The target is a putative Se/S carrier protein-like domain-containing protein from Clostridiaceae, possibly a single domain of it, and the binder is a 123-residue nanobody. Every structure and binding effect here is a model's prediction, presumably a reasonable guess, and none has been measured.

Target sequence: MSLYILFPNHSNGMLMENILIENNIKYTISPTPRELSICCGISIIINKEDRQLVEELIEEESNLKIEGIHELKKKRKKFINI

Starting nanobody: QVQLQESGGGLVQAGGSLRLSCAASERISDDGLWGWFRQAPGREREFLAQIDVGGDYTYYAESVKDRTTISRDNAKNTVYLEMNNLNADDTGIYFCAAVPGYSGDSVGQGWYWGQGTQVTVSS

Predicted starting complex, target first:
Amino acid sequence: MSLYILFPNHSNGMLMENILIENNIKYTISPTPRELSICCGISIIINKEDRQLVEELIEEESNLKIEGIHELKKKRKKFINI
Amino acid sequence: QVQLQESGGGLVQAGGSLRLSCAASERISDDGLWGWFRQAPGREREFLAQIDVGGDYTYYAESVKDRTTISRDNAKNTVYLEMNNLNADDTGIYFCAAVPGYSGDSVGQGWYWGQGTQVTVSS
């Protein structure tokens, strides 16, 4: 299971990306799953193992706003697996 | 690594239109996306528009959505930006951006950025 961090706008997504880079946390930028998105078209995927650290980093950054963190099964799009 | 090259910048008259294109050095996967950003002197980089590679979903910054259109041509590995009714506040460096898509093996995949193209709006 992967965690999706959602944002109210792209600026907060970019701030979160910088925080993850500074702390050497693995992440992937992904289009927000449609079932979750109401405003911003990007999300950040992190490993479940990093949840607590990332939540602490989010709480420490007063300028960062997120819409939430959601657990979803990672989708695969590989033609070879069909 | 994906490399992005913007074109179409330059001097534009107030009230005129901006038409930019950006080509990628390799194909962006269907779960990737294109974006356009800009940066005025002394300000932070500002999101303008995003389009999914695999679908027709678009997202626009609220401040520009009434005069801005993003589109793509996947056969040419190219994204486009059209912005109408320009004013002096639209002056800045316009950046093409892409996320090549995620996979289970990807680590630290963020935005890939073009070099930027200067757009100057004259009165």

Numbering is sequential along each chain, with no antibody scheme applied. The nanobody's CDR3 lies along a target strand: Gln109 pairs backbone to backbone with target Ile29, which Val99 and Trp111 also pack against. CDR1's Leu33 rests on target Pro31. In CDR2, Gln50 hydrogen-bonds to target His10 and the Gly41 backbone, Asp52 and Tyr57 engage target Arg34, and Tyr59 lies on target Cys40 and Gly41. Framework Phe37 and Phe47 cover the target's helical Met14 and His10.

Each mutant is built on and compared with the incumbent, the best design so far.

## Mutant 1: Y59F

Y59F is expected to leave binding about the same, so the starting design stays. Without its hydroxyl, the CDR2 ring still packs on target Cys40 and Gly41, and it adds His10 and Cys39. In this pose the hydroxyl appears dispensable.

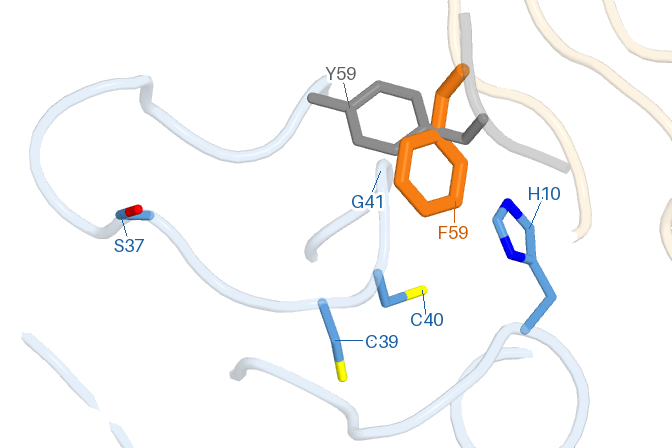
Y59F near target His10, Cys39, Cys40 and Gly41, with the old side chain gray, the new one orange and target residues blue. These views use one predicted model apiece and draw its polar contacts as dashes; the description keeps to bonds found in a majority of the models.

## Mutant 2: Y57R+Y102V

With Y57R+Y102V, predicted binding is essentially unchanged, and neither mutation is kept. Tyr57's hydrogen bond to target Arg34 gives way to one from Arg57 to the target Thr32 backbone, with two positive charges now close together. In CDR3, Val102 keeps target Ile45 but loses Thr28 and Lys74. These contacts may matter little, or the changes may offset each other.

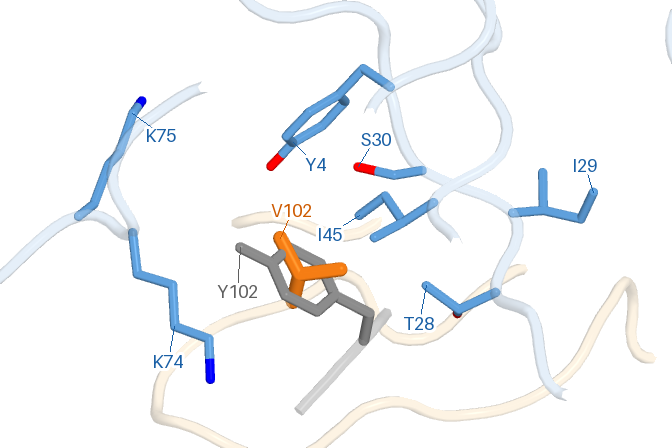
Y102V with target Thr28, Ile45 and Lys74.

## Mutant 3: Y57M+Y102F+Q109K

Y57M+Y102F+Q109K is expected to be a comparable binder and does not displace the incumbent. Met57 lets go of target Arg34, and Phe102 retains only target Thr28. Lys109 preserves the pairing with target Ile29 and extends it to Tyr27. Those bonds use the main chain, which may explain why a different side chain is tolerated.

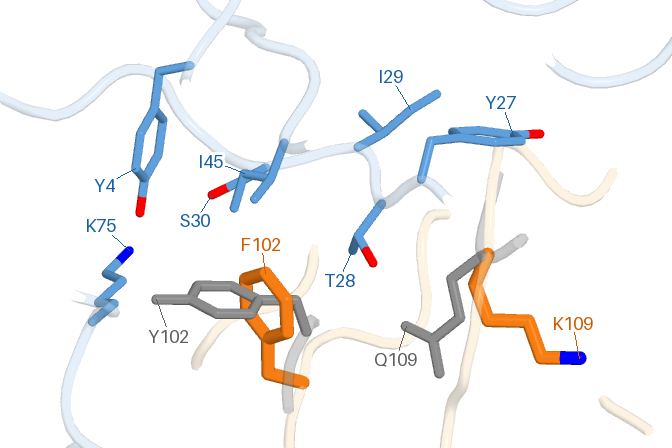
Y102F and Q109K with target Tyr27, Thr28, Ile29 and Ile45.

## Mutant 4: W111I

W111I is expected to be a far weaker binder and is discarded. Trp111 covers target Ile29 and Ile42, whereas the mutant cannot be placed reliably on the target. Isoleucine is hydrophobic too, so the likely loss is the breadth of the indole ring.

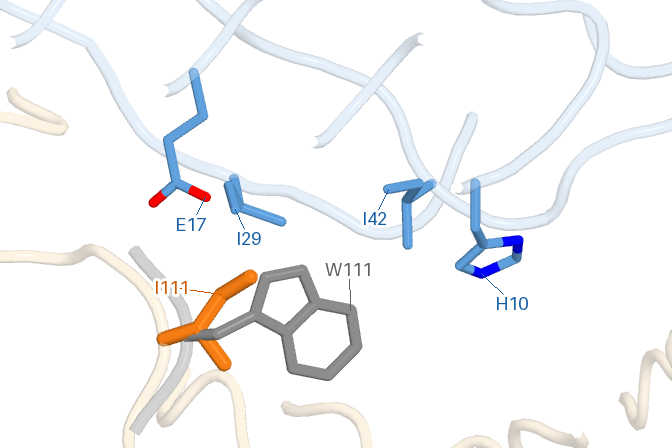
W111I overlaid on the incumbent's pose, with target His10, Glu17, Ile29 and Ile42.

## Mutant 5: G108S

G108S yields what is expected to be a stronger binder, and it becomes the incumbent. Gly108 only grazes target Tyr27, while serine packs against it and hydrogen-bonds to its backbone. Nearby, binder Asp105 gains a salt bridge to target Lys74, and Gln109 settles on target Thr28. A small polar side chain plausibly secures CDR3 along the strand.

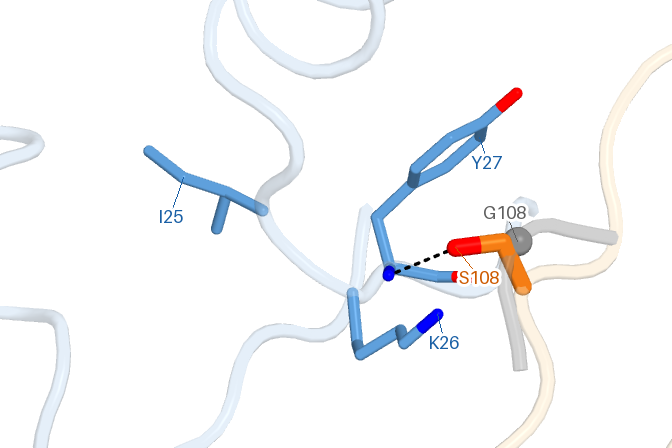
G108S beside target Ile25, Lys26 and Tyr27.

## Mutant 6: D31F+D52N+G55M

D31F+D52N+G55M is also expected to be a stronger binder, and all three mutations are carried forward. CDR1's Asp31 hardly reaches target Pro31, but Phe31 packs on target Lys77, whose long aliphatic stem can suit a ring. Residue 52, by now resting on target Pro31, stays there as asparagine. Position 55 has no stable contact before or after.

The binder also gains a backbone hydrogen bond between Asp105 and target Lys26, and packing of Trp111 on target Ile42. Phe31 is a plausible contributor, but its effect is not isolated.

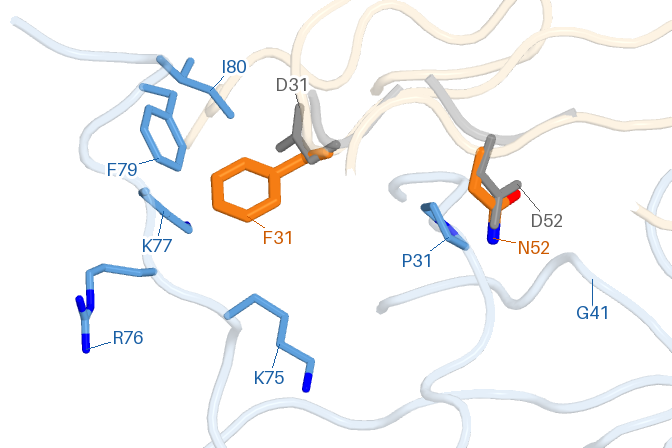
D31F and D52N with target Pro31, Gly41 and Lys77.

## Mutant 7: S29M+G32Y+V107F

A much weaker binder is expected from S29M+G32Y+V107F, so the incumbent holds. Position 29 remains off the target, and position 107 still just brushes target Lys26. Tyr32 packs on target Pro31, which glycine scarcely touches, but the binder's Phe31, Asn52 and Asp105 lose their contacts with target Lys77, Pro31 and Lys26. The added bulk may displace the neighbouring loops.

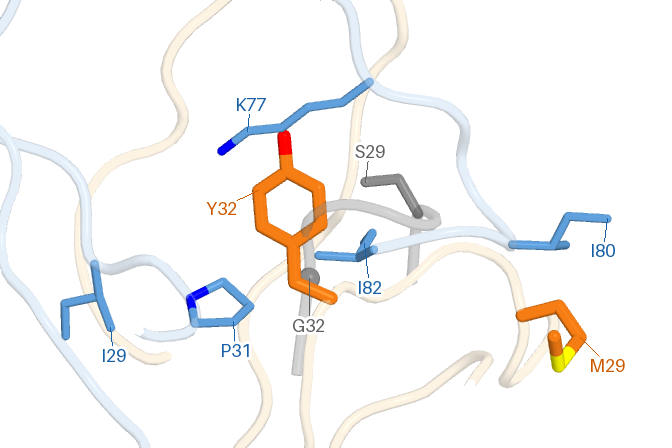
G32Y and S29M with target Pro31, Lys77, Ile80 and Ile82.

## Mutant 8: S29E+Q50R+Y59R

S29E+Q50R+Y59R is expected to be a far weaker binder and is dropped. No dependable pose emerges. Ser29 has no steady contact to lose, but Gln50 bonds to target His10 and Gly41, and the incumbent's Tyr59 now hydrogen-bonds to target Arg34 while covering Gly41. Two arginines may crowd this patch and repel that target arginine.

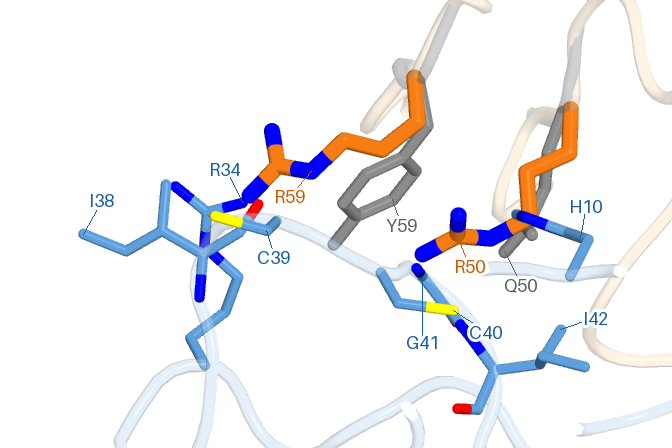
Y59R and Q50R overlaid on the incumbent's pose, with target His10, Arg34 and Gly41.

## Mutant 9: Y59T+S108W

For Y59T+S108W, the expectation is a far weaker binder, and the incumbent stays. The binding mode becomes uncertain. Threonine is probably too short to replace Tyr59 at target Arg34 and Gly41, and tryptophan lacks the hydroxyl that Ser108 can offer the target Tyr27 backbone. Either change could be responsible.

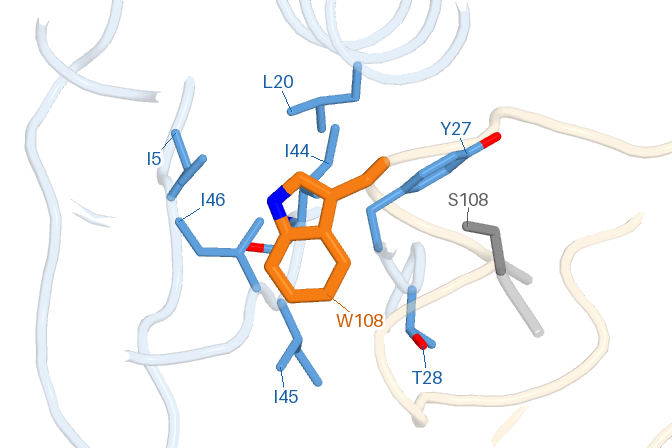
S108W overlaid on the incumbent's pose, with target Leu20, Tyr27 and Thr28.

## Mutant 10: L33W+V99Y+S108D

L33W+V99Y+S108D is set aside, as it is expected to be a much weaker binder. It has no well-defined pose. Large rings replace Leu33 and Val99, which fit against target Pro31 and Ile29, so crowding is plausible. Aspartate is also poorly suited to donate a hydrogen bond to the target Tyr27 backbone as serine can.

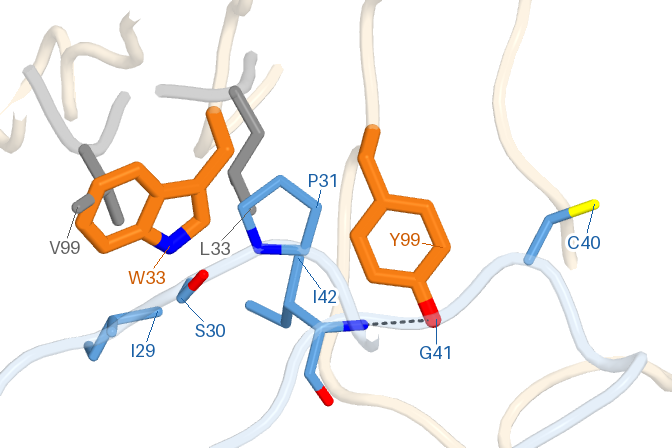
L33W and V99Y with target Ile29, Pro31 and Ile42.

## Mutant 11: L33K+Y59F

L33K+Y59F is expected to be a far weaker binder and is not kept. Its position on the target is unresolved. Lysine brings a charge to Leu33's nonpolar contact with target Pro31. Y59F was neutral earlier, which casts suspicion on the lysine, but it now removes a hydrogen bond to target Arg34 that the starting Tyr59 lacked.

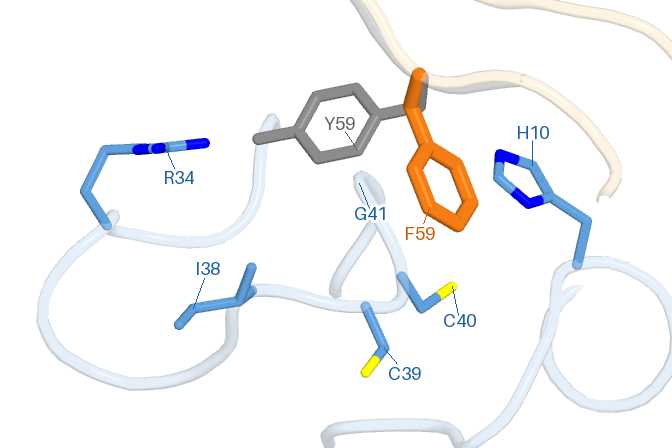
Y59F overlaid on the incumbent's pose, with target Arg34, Cys40 and Gly41.

## Mutant 12: L33R+N52H

The incumbent also outlasts L33R+N52H, expected to be a much weaker binder. Leu33 and Asn52 both rest on target Pro31, and their replacements give no trustworthy complex. Proline's nonpolar ring offers nothing to balance an arginine's charge, and the larger histidine may add crowding.

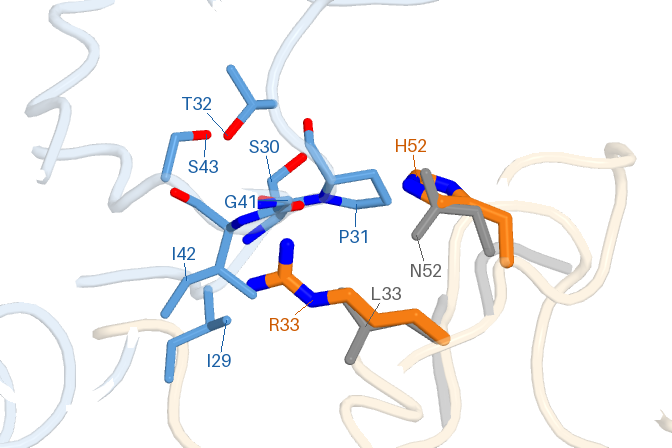
N52H and L33R overlaid on the incumbent's pose, with target Ser30, Pro31 and Thr32.

## Mutant 13: G101D+S103I

G101D+S103I is expected to be a far weaker binder and is rejected. In CDR3, Asp101 makes a salt bridge to target Arg76 where glycine has no steady contact, and Ile103 extends serine's packing on target Lys77 to Arg76. Binder Phe31, however, loses Lys77. The contacts alone do not explain so large a drop, though the loop may need glycine's flexibility.

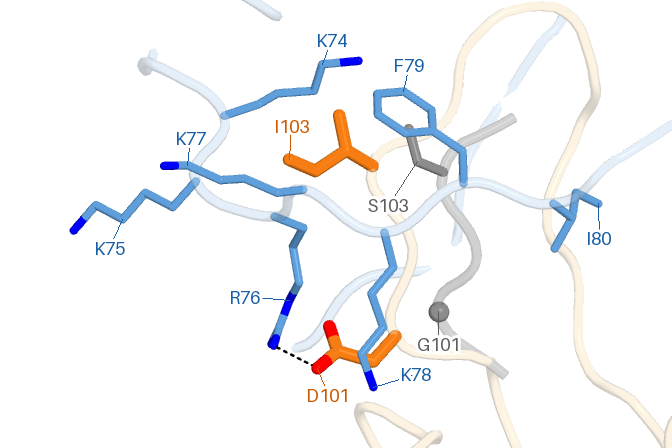
S103I and G101D with target Arg76, Lys77 and Lys78.

## Mutant 14: Y59G

Y59G alone is expected to make a far weaker binder, leaving the incumbent in place. Glycine gives up both the bond to target Arg34 and the packing on Gly41. Binder Tyr57 also slips off Arg34, and Asp105 loses its bond to target Lys26. Since phenylalanine was tolerated in the starting design, the ring seems to be an important support.

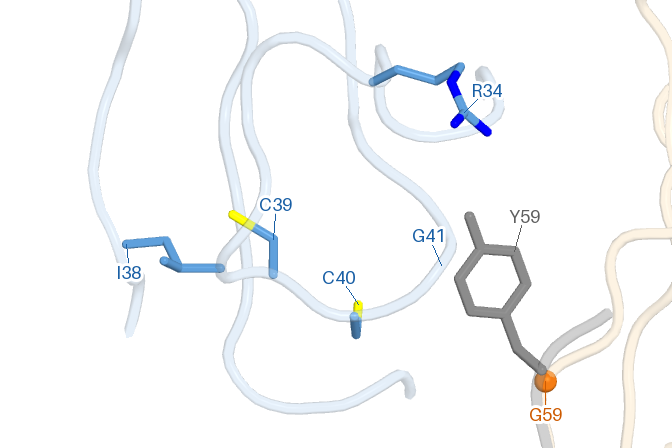
Y59G with target Arg34, Cys40 and Gly41.

## Mutant 15: V99L+G104E+W111M

From V99L+G104E+W111M, a much weaker binder is expected, and nothing is carried over. The mutant finds no reliable placement. Gly104 only skims target Lys26, but Val99 and Trp111 both cover target Ile29, and Trp111 also packs on Ile42 and makes a backbone hydrogen bond with Glu17. Given W111I, losing the indole could be explanation enough.

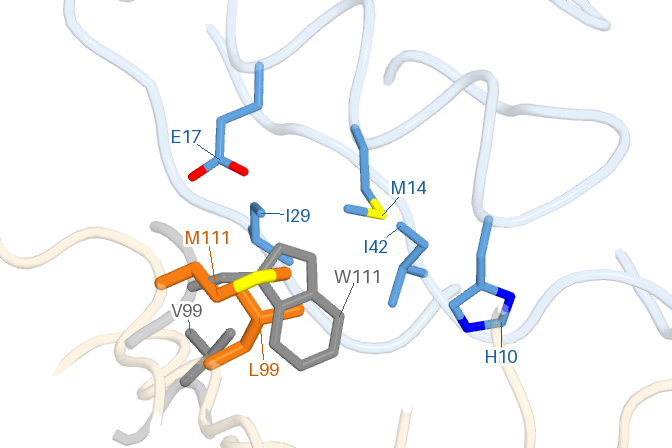
W111M and V99L overlaid on the incumbent's pose, with target Glu17, Ile29 and Ile42.

## Mutant 16: D30A+G104K+S106N

D30A+G104K+S106N is expected to be a weaker binder, so it is passed over. Position 30 stays clear of the target, and Lys104 loses glycine's faint contact with target Lys26. Asn106 packs on and hydrogen-bonds to that lysine, which serine hardly meets. The gain may not repay the lost bonds from binder Asp105 to Lys26 and from Tyr59 to target Arg34.

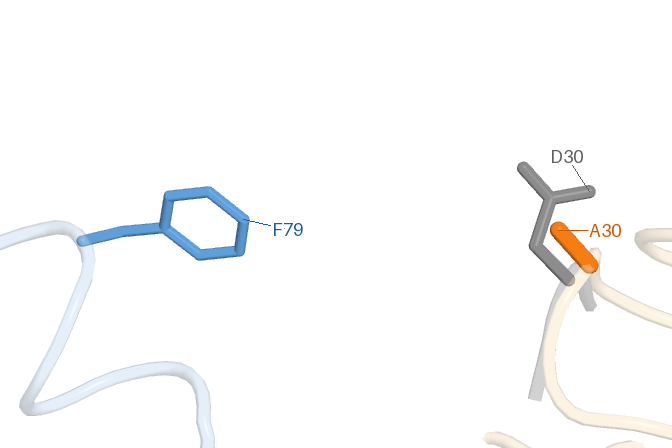
D30A with target Phe79.

## Mutant 17: V99Y+Q109Y

V99Y+Q109Y is expected to be a far weaker binder and goes no further. No convincing pose remains. In the incumbent, Val99 packs on target Ile29, while Gln109 pairs with the target Tyr27 and Ile29 backbones and rests on Thr28. Lysine was tolerated at 109, so glutamine itself seems inessential, but either ring might obstruct the strand pairing.

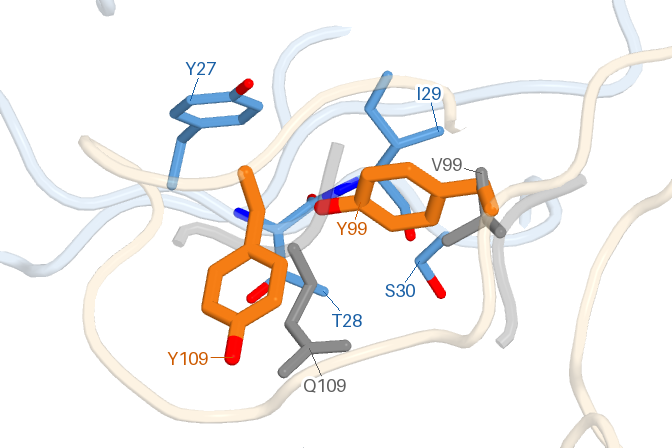
Q109Y and V99Y overlaid on the incumbent's pose, with target Tyr27, Thr28 and Ile29.

## Mutant 18: G32A+L33M+G104Y

A weaker binder is expected with G32A+L33M+G104Y, and the incumbent remains. Ala32 firms up the contact with target Pro31, and Met33 spreads from Pro31 to Ser30 and Ile42. Position 104 leaves target Lys26 for Ile80 and Ile82, while binder Tyr102 and Ser103 engage target Lys78.

Meanwhile, the binder's Phe31, Asn52 and Tyr59 lose their links to target Lys77, Pro31 and Arg34. The new contacts appear to be worth less than those they displace.

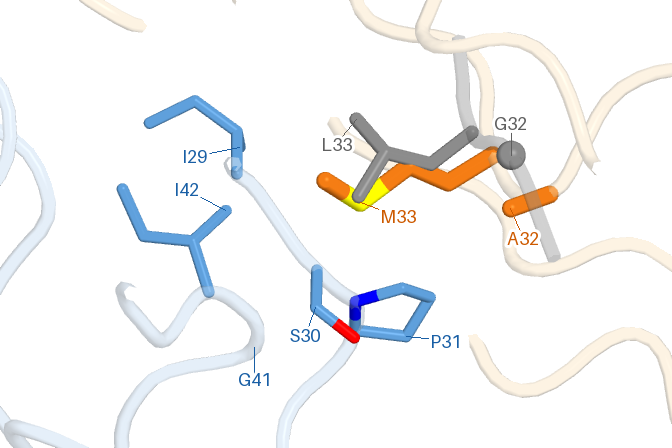
L33M and G32A with target Ser30, Pro31 and Ile42.

## Mutant 19: L33V+D56G

L33V+D56G is expected to be a stronger binder and takes over as the incumbent. Valine keeps leucine's packing on target Pro31 with less bulk. Position 56 has no lasting contact in either form, but neighbouring Tyr57 gains a hydrogen bond to target Asn81. A closer fit at 33 or a more flexible CDR2 could account for this; the two are not separated.

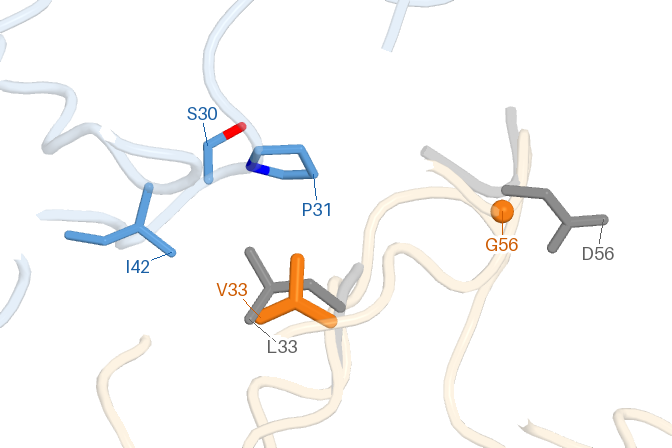
L33V and D56G with target Ser30, Pro31 and Ile42.

## What the target wants

The best design carries D31F+L33V+D52N+G55M+D56G+G108S. It is expected to be a far stronger binder than the starting nanobody, and its interface is predicted with confidence.

Final nanobody: QVQLQESGGGLVQAGGSLRLSCAASERISDFGVWGWFRQAPGREREFLAQINVGMGYTYYAESVKDRTTISRDNAKNTVYLEMNNLNADDTGIYFCAAVPGYSGDSVSQGWYWGQGTQVTVSS

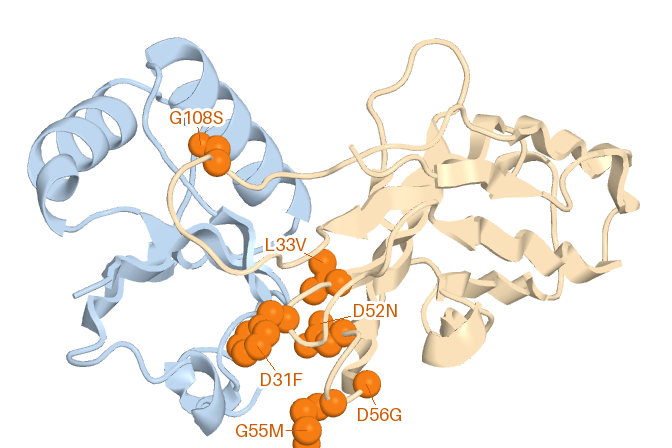
The final complex, with the target pale blue, the binder pale orange and side chains that differ from the start as orange spheres.

Along the target's Tyr27–Ile29 strand, the predictions favor a small hydrogen-bond donor at binder position 108, intact backbone pairing at 109, compact Val99 and the broad ring of Trp111 over target Ile29 and Ile42. At target Pro31 they favor a small hydrophobic residue at binder position 33, alongside Asn52.

Around target His10, Arg34 and Gly41, they favor keeping the binder's polar Gln50 and an aromatic ring at 59. Framework Phe37, Phe47 and Trp113 cover the target's His10–Met14 helix, though none was varied. In the final model, binder Phe31, Met55 and Tyr57 all pack on the target's C-terminal Ile82, with Phe31 also on Lys77 and Lys78, suggesting that large, mostly nonpolar side chains suit this edge.

The predictions argue most directly against shrinking binder Trp111 or removing the ring at 59. Less certainly, because the mutations came in groups, they disfavor charge or extra bulk at 33 and 108, larger residues at 99, arginines at 50 and 59, and replacing the binder's glycines at 32, 101 and 104. New contacts that come at the expense of established ones are generally not favored.